# An antibody against ribosomal protein uL23

The surface this antibody covers on bacterial large ribosomal subunit protein uL23 is assembled from separate parts of the chain. A short helix and strand near the amino terminus present a tyrosine among lysines, the end of another helix supplies hydrophobic side chains, and the carboxy-terminal tail lies alongside.

The target sequence is: MSNYKVIKTVVLTEKSSAAMEDQNKYTFKVASSANKIEIANAVQKIFNVKVQSVNTMNYTGKKKRQRTAMAGKKANWKKAIVTLKSGEIINLY

The starting design, an antibody Fv, is: VH: QVQLVQSGAEVKKPGASVKVSCKASGYTSTHYTHNWVRQAPGQGLEWMGEIIAFVGYLYYDEKFQGRVTMTRDTSISTAYMELSRLRSDDTAVYYCARHEFDDDDDLVYWGQGTTVTVSS VL: DIQMTQSPSFLSASVGDRVTITCRASQSIGNDLAWYQQKPEKAPKRLIYKASTLDSGVPSRFSGSGSGTEFTLTISSLQPEDFATYYCQQEYVPQGTFGQGTKLEIK

Predicted complex (target, then binder):
């Protein structure tokens, strides 16, 4: 999977910003099919940093009744909390 | 469909700067990158740098570090590449290229190119 | 930096021929490789991405294969409009380097 498709966006909230400053942890929305190894690799290649660990959480998209016979769901998404090795930084402003 | 339209040809003297614009029109994605690529006469394609829009990150090829500045003005959907301290070997066609990554889509669009000639 | 090496640099072929162009990466790039066609005084046109996915509107005579470090572009039956220069590009890292190009001329 392309590294650019693994990382969907950066999650910037007060909680995630504090984790970046305090714990060197960066929160991303990632492709639902991406595993921890792929996520670590994508972050390392895109940002030219070394990753210590990745934690992931799966989220279910909102379920909506469609007007067709086939009920549809919003796409599921995955959140990744990426901890960088000591001395690494990603500047996300 | 996205279309990229670049600014017109430029003739510059050594030591000057040039700023090339690249305007995107049509529906655009927020999950995209914007690249600059140049091609000297009779030569291959040379990647110069990239803006990774979804994180606001910039990369320049080492060859151009210190001489190139890539910016964008999202209010008018326009990207810019400025190259300073021009030399005769900077004579090239300069292209902008935009990659968009929406769900299962992987789309690429190229500008028409901007000829920059650096001569005494 | 990831180095991309194309071979051959120059290829002469006839209409109807099967043509193969190769591209080698200096390190594994998975399938993050694109193939471009460029005609004189035109912007490059992407033919293939992710090593083997045909871009929209590209004729089926074009195909790509490979993963890791070795990749090929194949034109199964060369047409007059296929005479152009072909480039591979790795998309594994932001520094998206190109191969040096393969110029395909009519014999």
């Amino acid at each position: 999977m392309s590294n650019y498709k693994v990382i969907k966006t950066v999650v910037l909230t007060e909680k995630s910003s504090a984790a970046m400053e305090d714990q060197n942890k960066y929160t991303f929305k990632v492709a639902s099919s991406a595993n921890k190894i792929e996520i670590a690799n994508a972050v390392q290649k895109i940002f030219n940093v070394k990753v210590q660990s990745v934690n992931t959480m799966n989220y279910t998209g909102k379920k909506k009744r469609q007007r067709t016979a086939m009920a549809g769901k919003k796409a599921n998404w995955k959140k990744a909390i990426v901890t960088l090795k000591s001395g690494e930084i990603i500047n996300l402003y | 469909q996205v279309q990229l339209v670049q600014s017109g040809a430029e003739v510059k003297k050594p030591g000057a700067s040039v700023k090339v614009s690249c305007k995107a029109s049509g529906y655009t994605s927020t999950h995209y990158t914007h690249n600059w690529v140049r091609q000297a006469p009779g030569q291959g394609l040379e990647w110069m740098g990239e803006i990774i829009a979804f994180v606001g990150y910039l990369y320049y090829d080492e060859k151009f570090q210190g001489r190139v500045t890539m910016t964008r003005d999202t209010s008018i959907s326009t990207a810019y590449m400025e190259l300073s301290r021009l030399r005769s070997d900077d004579t090239a066609v300069y292209y902008c290229a935009r990659h968009e990554f929406d769900d299962d889509d992987d789309l690429v669009y190229w500008g028409q190119g901007t000829t920059v000639t650096v001569s005494s | 930096d990831i180095q991309m090496t194309q071979s051959p640099s120059f290829l002469s072929a006839s209409v109807g021929d099967r043509v193969t162009i190769t591209c080698r990466a200096s390190q594994s790039i998975g399938n993050d490789l694109a193939w471009y066609q460029q005609k004189p005084e035109k912007a490059p046109k992407r033919l293939i991405y992710k090593a083997s996915t045909l871009d929209s509107g590209v004729p089926s005579r074009f195909s790509g294969s490979g993963s890791g470090t070795e990749f090929t572009l194949t034109i199964s039956s060369l047409q007059p409009e296929d005479f152009a220069t072909y480039y591979c590009q790795q998309e594994y890292v932001p520094q998206g380097t190109f191969g040096q190009g393969t110029k395909l001329e009519i014999k």

Every structure and outcome here comes from computation, with nothing measured. Binder residues are labelled heavy or light, and numbering runs sequentially along each chain instead of following an antibody convention.

In the starting model, the antibody surrounds target Tyr4. Heavy Glu50 hydrogen-bonds to it, while heavy Ile52, Phe54 and Phe101 rest against it. CDR-H2 also reaches target Phe47 and the tail, the CDR-H3 backbone hydrogen-bonds to target Lys5, and CDR-L3 covers target Lys45 and Ile46. Each variant is built from the best design so far and compared with it.

## Around target Tyr4 and Phe47

Modeling suggests that, with tyrosine in place of heavy Phe101 and leucine in place of light Glu91, the binder gains affinity for the target. The new tyrosine lies against target Tyr4 and Lys5, just as phenylalanine does. Light Glu91 has no steady target contact, whereas leucine grazes target Tyr4. Removing a charge near an aromatic ring may make that ring easier to bury, but neither replacement is tested alone. Both are carried forward.

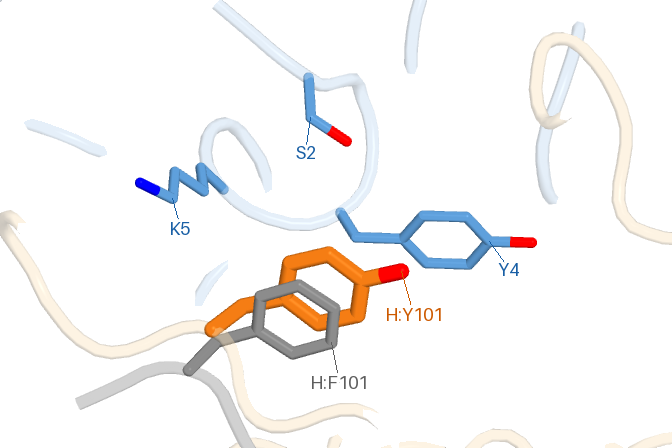
Tyrosine (orange) in place of heavy Phe101 (gray), with target Ser2, Tyr4 and Lys5 in blue. These views use one predicted model apiece and draw its polar contacts as dashes; the text goes by what most predictions agree on, which may be fewer bonds.

Applied to the best design so far, phenylalanine in place of heavy Ile52 is predicted to disfavor binding strongly. Isoleucine sits against target Tyr4, but with phenylalanine the antibody cannot be placed reliably on the target. Both side chains are hydrophobic, so shape is the likely difficulty: a broad, rigid ring may not fit here. Isoleucine stays.

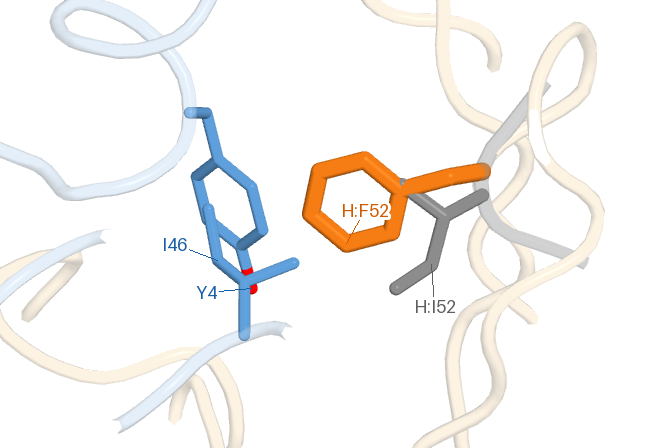
Phenylalanine in place of heavy Ile52, with target Tyr4 and Ile46.

With serine in place of both heavy Tyr57 and heavy Asp105, the modelled hold on the target loosens sharply. Heavy Tyr57 ordinarily spans target Phe47, Ile90 and Asn91, and the backbone of heavy Asp105 hydrogen-bonds to target Lys5. The variant yields no trustworthy complex to inspect. Losing a wide packing surface could be responsible, as could losing a negative charge near a lysine. Neither serine is kept.

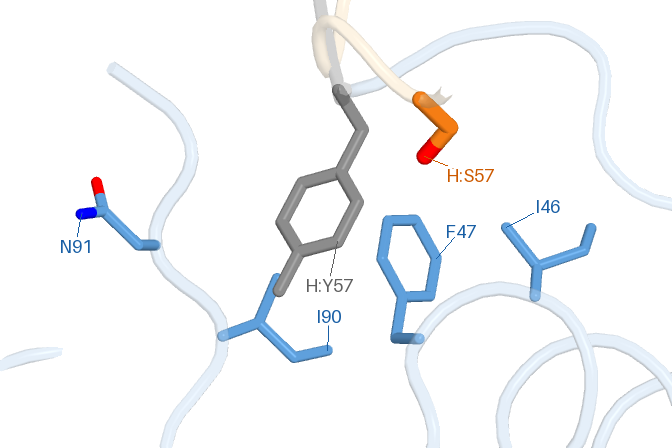
Serine in place of heavy Tyr57, with target Ile46, Phe47, Ile90 and Asn91.

## CDR-H3 and the target lysines

Given glutamine in place of heavy Asp103, the binder is expected to bind less readily. In the best design so far, this aspartate forms a salt bridge with target Lys8 and hydrogen-bonds through its backbone to target Lys5. Glutamine merely brushes target Lys5. A neutral amide cannot supply an ion pair, which probably explains the loss, and aspartate is retained.

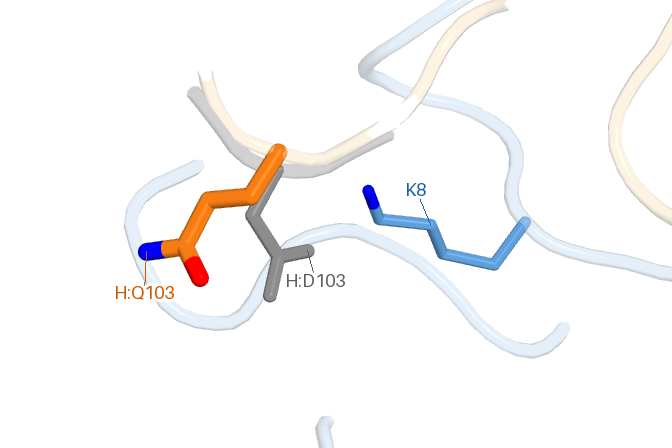
Glutamine in place of heavy Asp103, with target Lys8.

The computed outcome of tryptophan in place of heavy Asp102 is a loss of binding. Either residue makes only glancing contact with target Lys5. Elsewhere, heavy His31 gains a hydrogen bond to the backbone of target Lys8, but heavy Asp103 loses its backbone bond to target Lys5. The bulky ring may disturb the loop and thereby its neighbor's contact. Aspartate stays here too.

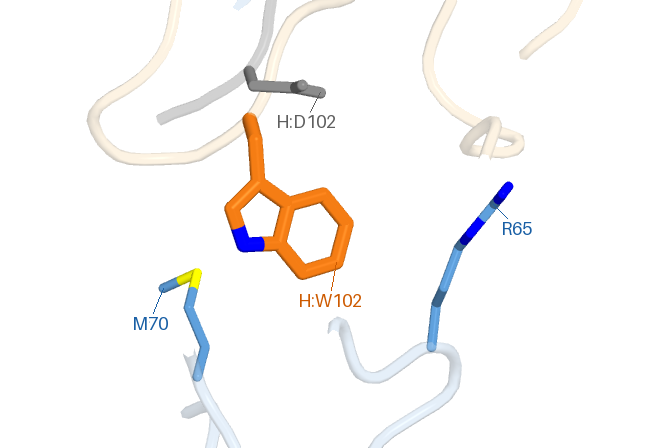
Tryptophan in place of heavy Asp102, with target Arg65 and Met70.

## CDR-L3 and CDR-H1

Modeling suggests that, with arginine in place of light Gln95, the binder gains affinity. Neither side chain touches the target steadily. Heavy Phe54 now meets target Lys8 and the backbone of heavy Asp102 bonds to target Lys5, while heavy Ile52 eases away from target Tyr4. The effect may be indirect, through the way the loops settle, although the contacts do not show how. Arginine is carried forward.

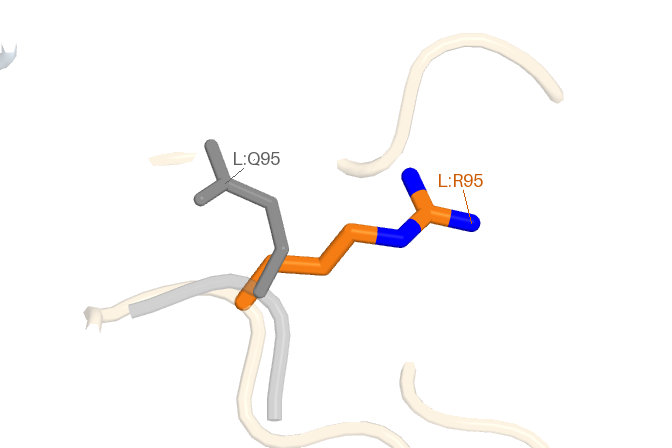
Arginine in place of light Gln95, with no target residue near enough to draw.

Applied to this updated design, tyrosine in place of heavy Thr33 is predicted to disfavor binding. Both residues press against target Tyr4. Heavy Ile52 regains its contact with that ring, but heavy Asp105 loses its backbone hydrogen bond to target Lys5. The larger side chain may shift the target relative to CDR-H3, and threonine remains.

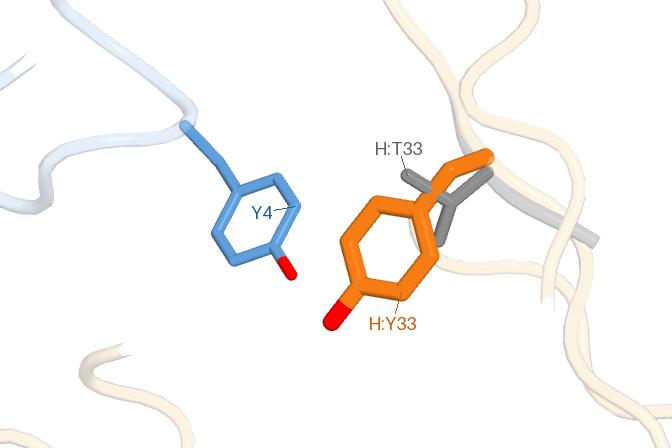
Tyrosine in place of heavy Thr33, with target Tyr4.

## CDR-H2, the helix end and the target's tail

With lysine in place of heavy Tyr57, glutamate in place of heavy Asp102 and arginine in place of light Val93, the predicted hold loosens greatly. The lysine still meets target Phe47 and bonds to the backbone of target Asn91, but no longer covers target Ile90. The glutamate loses the backbone bond to target Lys5, while the arginine keeps contact with target Lys45 and reaches target Asn48.

Heavy Tyr59 gains a bond to the backbone of target Phe47. However, heavy Glu50 stops packing against target Tyr4, and target Lys8 loses both heavy Phe54 and its salt bridge with heavy Asp103. The new polar contacts apparently cannot offset these losses, though no single replacement can be blamed. None is kept.

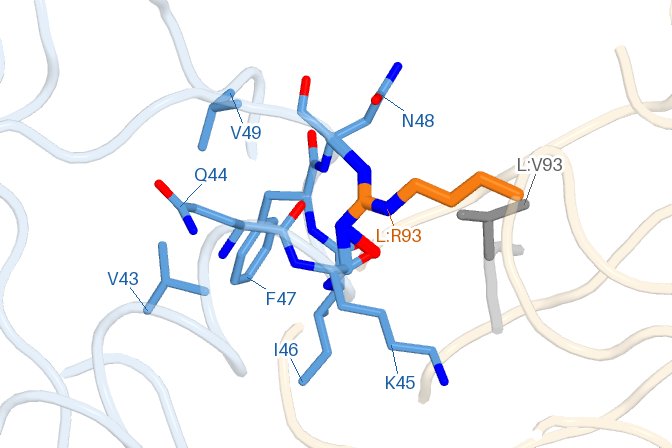
Arginine in place of light Val93, with the old binder laid onto the new pose and target residues including Lys45, Ile46 and Asn48.

Given methionine in place of heavy Ile52, the binder is expected to bind about as before. By this stage isoleucine only skims target Tyr4 and Ile46, and methionine settles against the latter. Heavy Ile51 and Arg72 pick up contacts with target Tyr93, while heavy Phe54 lets go of target Lys8 and heavy Asp102 loses its bond to target Lys5. A flexible chain seems to fit where the phenylalanine ring does not, but it brings no net advantage, so isoleucine stays.

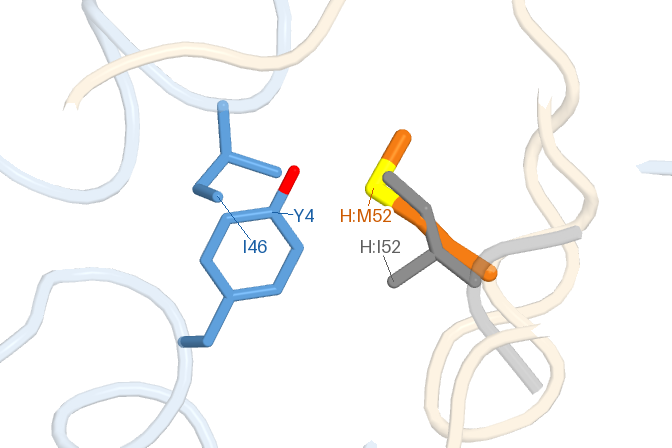
Methionine in place of heavy Ile52, with target Tyr4 and Ile46.

The predicted outcome of phenylalanine in place of heavy Tyr57 is no real change in binding. Both rings cover target Phe47, Ile90 and Asn91. Because only the hydroxyl is removed, this comparison suggests that the aromatic surface does the work. The best design so far keeps its tyrosine.

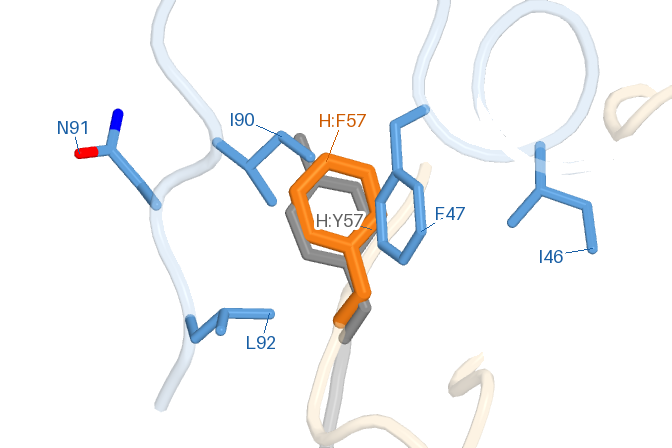
Phenylalanine in place of heavy Tyr57, with target Ile46, Phe47, Ile90, Asn91 and Leu92.

Modeling suggests that, with aspartate in place of heavy Thr30, serine in place of heavy Gly56 and serine in place of light Asn31, the binder gains affinity. Heavy position 30 and light position 31 have no steady target contact before or after. Heavy Ser56 preserves glycine's backbone-to-backbone hydrogen bond with target Tyr93 and also nestles against that residue.

Heavy Ile52 returns to target Tyr4, while heavy Val55 and Tyr59 lose their packing against target Val10 and Ile46, respectively. The added contact with the tail is a plausible cause of the gain, but the other replacements may contribute. All three are carried forward.

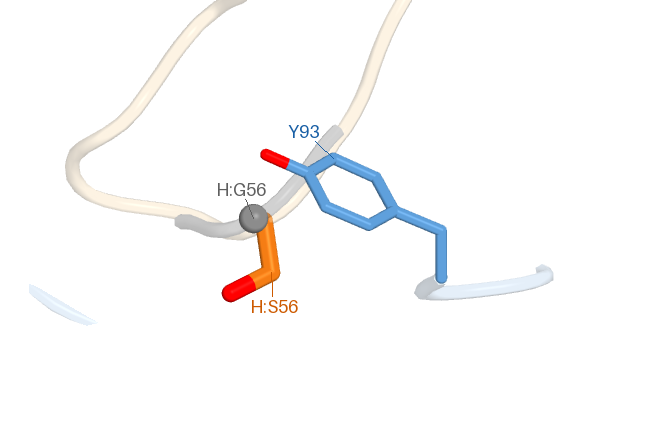
Serine in place of heavy Gly56, with target Tyr93.

Applied together, lysine in place of heavy Tyr57, phenylalanine in place of heavy Tyr101 and glutamate in place of light Leu91 are predicted to disfavor binding. Lysine keeps contact with target Phe47 but gives up target Ile90 and Asn91. The other replacements restore starting residues: phenylalanine still meets target Tyr4 and Lys5, and glutamate grazes target Ser2 and Tyr4. Reduced coverage of the tail and reversal of the earlier pair could each matter. The variant is set aside.

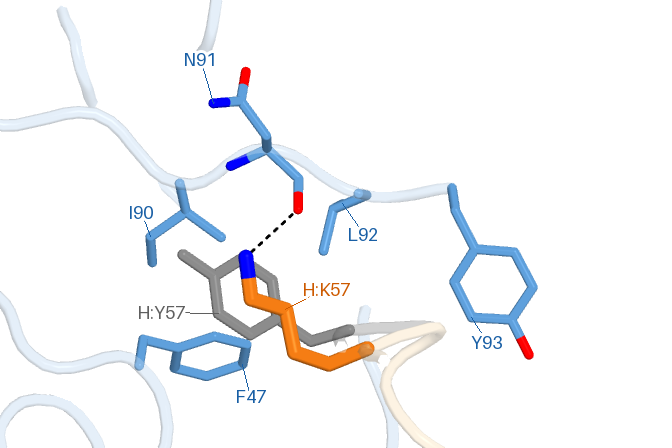
Lysine in place of heavy Tyr57, with target Phe47 and Ile90 through Tyr93.

With glutamine in place of heavy Val55, tyrosine in place of heavy Leu58 and asparagine in place of heavy Tyr59, the modelled hold loosens sharply. Valine rests on target Thr9 and Phe47, and leucine on target Tyr93, but their replacements make no lasting contact. Asparagine only brushes target Ile46, without the hydrogen bond to its backbone. Heavy Phe54 also leaves target Tyr4, suggesting that the combination unseats much of CDR-H2. None of these replacements is retained.

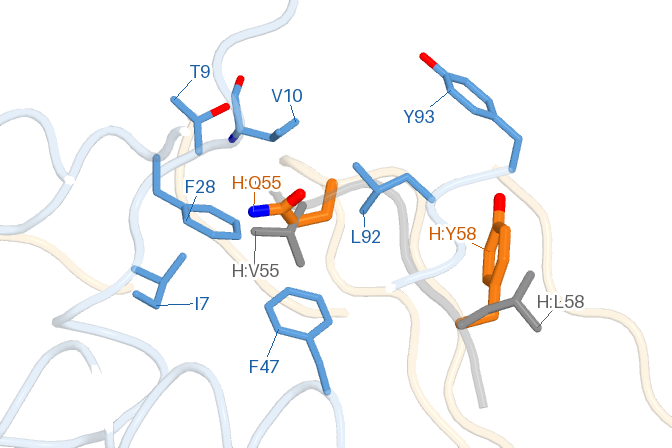
Glutamine in place of heavy Val55 and tyrosine in place of heavy Leu58, with target residues including Thr9, Val10, Phe47 and Tyr93.

## The light-chain side of the interface

Given tyrosine in place of heavy Asp104, threonine in place of light Asp32 and glutamine in place of light Val93, the binder is expected to bind less readily. Local changes are modest: heavy position 104 still grazes target Lys5, light position 93 still meets target Lys45, and light position 32 loses a faint contact with target Ser2.

Heavy Asp106 gains a salt bridge with target Lys5, but heavy Asp105 loses its backbone bond there. Heavy Glu50 and Phe54 also stop packing against target Tyr4 and Lys8, respectively. Removing acidic residues near a basic surface may contribute, though the effects cannot be separated. The best design so far is unchanged.

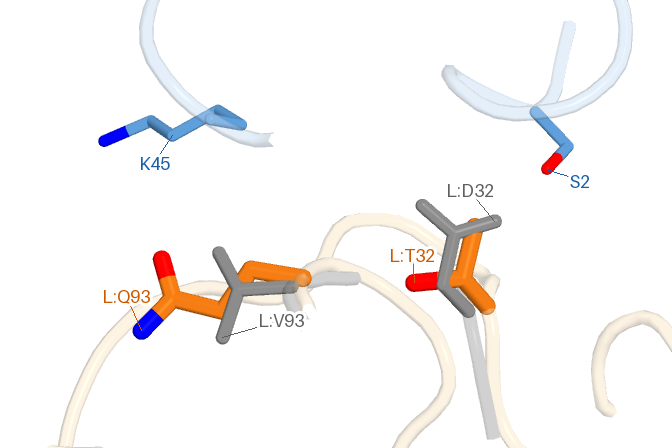
Glutamine in place of light Val93 and threonine in place of light Asp32, with target Ser2 and Lys45.

The computed outcome of glutamine in place of light Arg95 is a loss of binding. Again neither residue contacts the target steadily, yet packing is lost between heavy His31 and target Lys5, and between heavy Glu50 and target Tyr4. This reversal agrees with the earlier forward replacement and supports an indirect role for arginine, which stays.

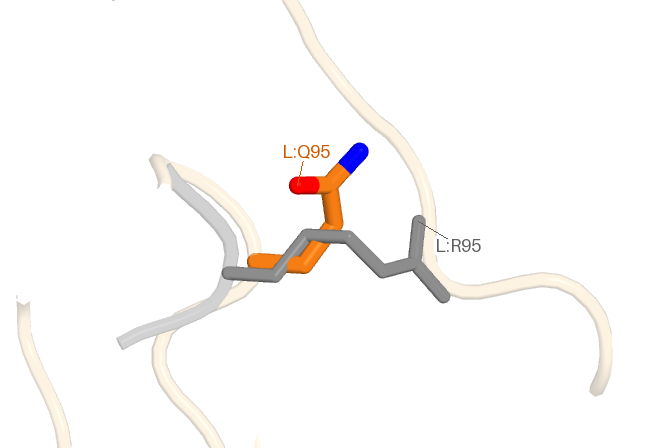
Glutamine in place of light Arg95, with no target residue near enough to draw.

## The whole interface

The best design overall carries heavy Asp30, Ser56 and Tyr101 with light Ser31, Leu91 and Arg95. It is predicted to bind far better than the starting design.

Its sequence is: VH: QVQLVQSGAEVKKPGASVKVSCKASGYTSDHYTHNWVRQAPGQGLEWMGEIIAFVSYLYYDEKFQGRVTMTRDTSISTAYMELSRLRSDDTAVYYCARHEYDDDDDLVYWGQGTTVTVSS VL: DIQMTQSPSFLSASVGDRVTITCRASQSIGSDLAWYQQKPEKAPKRLIYKASTLDSGVPSRFSGSGSGTEFTLTISSLQPEDFATYYCQQLYVPRGTFGQGTKLEIK

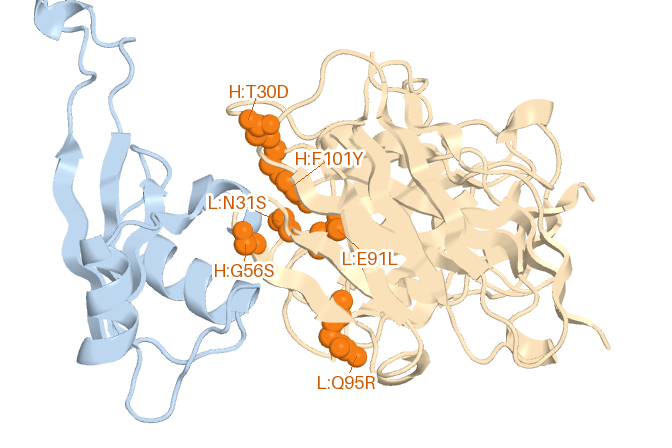
The whole final complex, with the target in pale blue, the binder in pale orange and side chains that differ from the start as orange spheres.

The predictions favor a close but uncrowded enclosure of target Tyr4. Heavy Glu50 provides a hydrogen bond, heavy positions 54 and 101 provide aromatic rings, heavy position 33 stays small, and heavy position 52 takes isoleucine or methionine. Facing target Lys5 and Lys8, they favor an acidic CDR-H3 that keeps its backbone hydrogen bonds and the salt bridge from heavy Asp103.

Across target Phe47 and the tail, the favored designs have an aromatic ring at heavy position 57, with aliphatic heavy Val55 and Leu58 and hydrogen-bonding heavy Tyr59 around it. Heavy Ser56 is supported only alongside heavy Asp30 and light Ser31, and heavy Tyr101 only alongside light Leu91. Light Arg95 is favored in its own right, despite lacking steady target contact.

The predictions argue against aromatic bulk at heavy positions 33, 52 and 102, against neutralizing heavy Asp103, and against combinations that trade the hydrophobic face of CDR-H2 for polar side chains.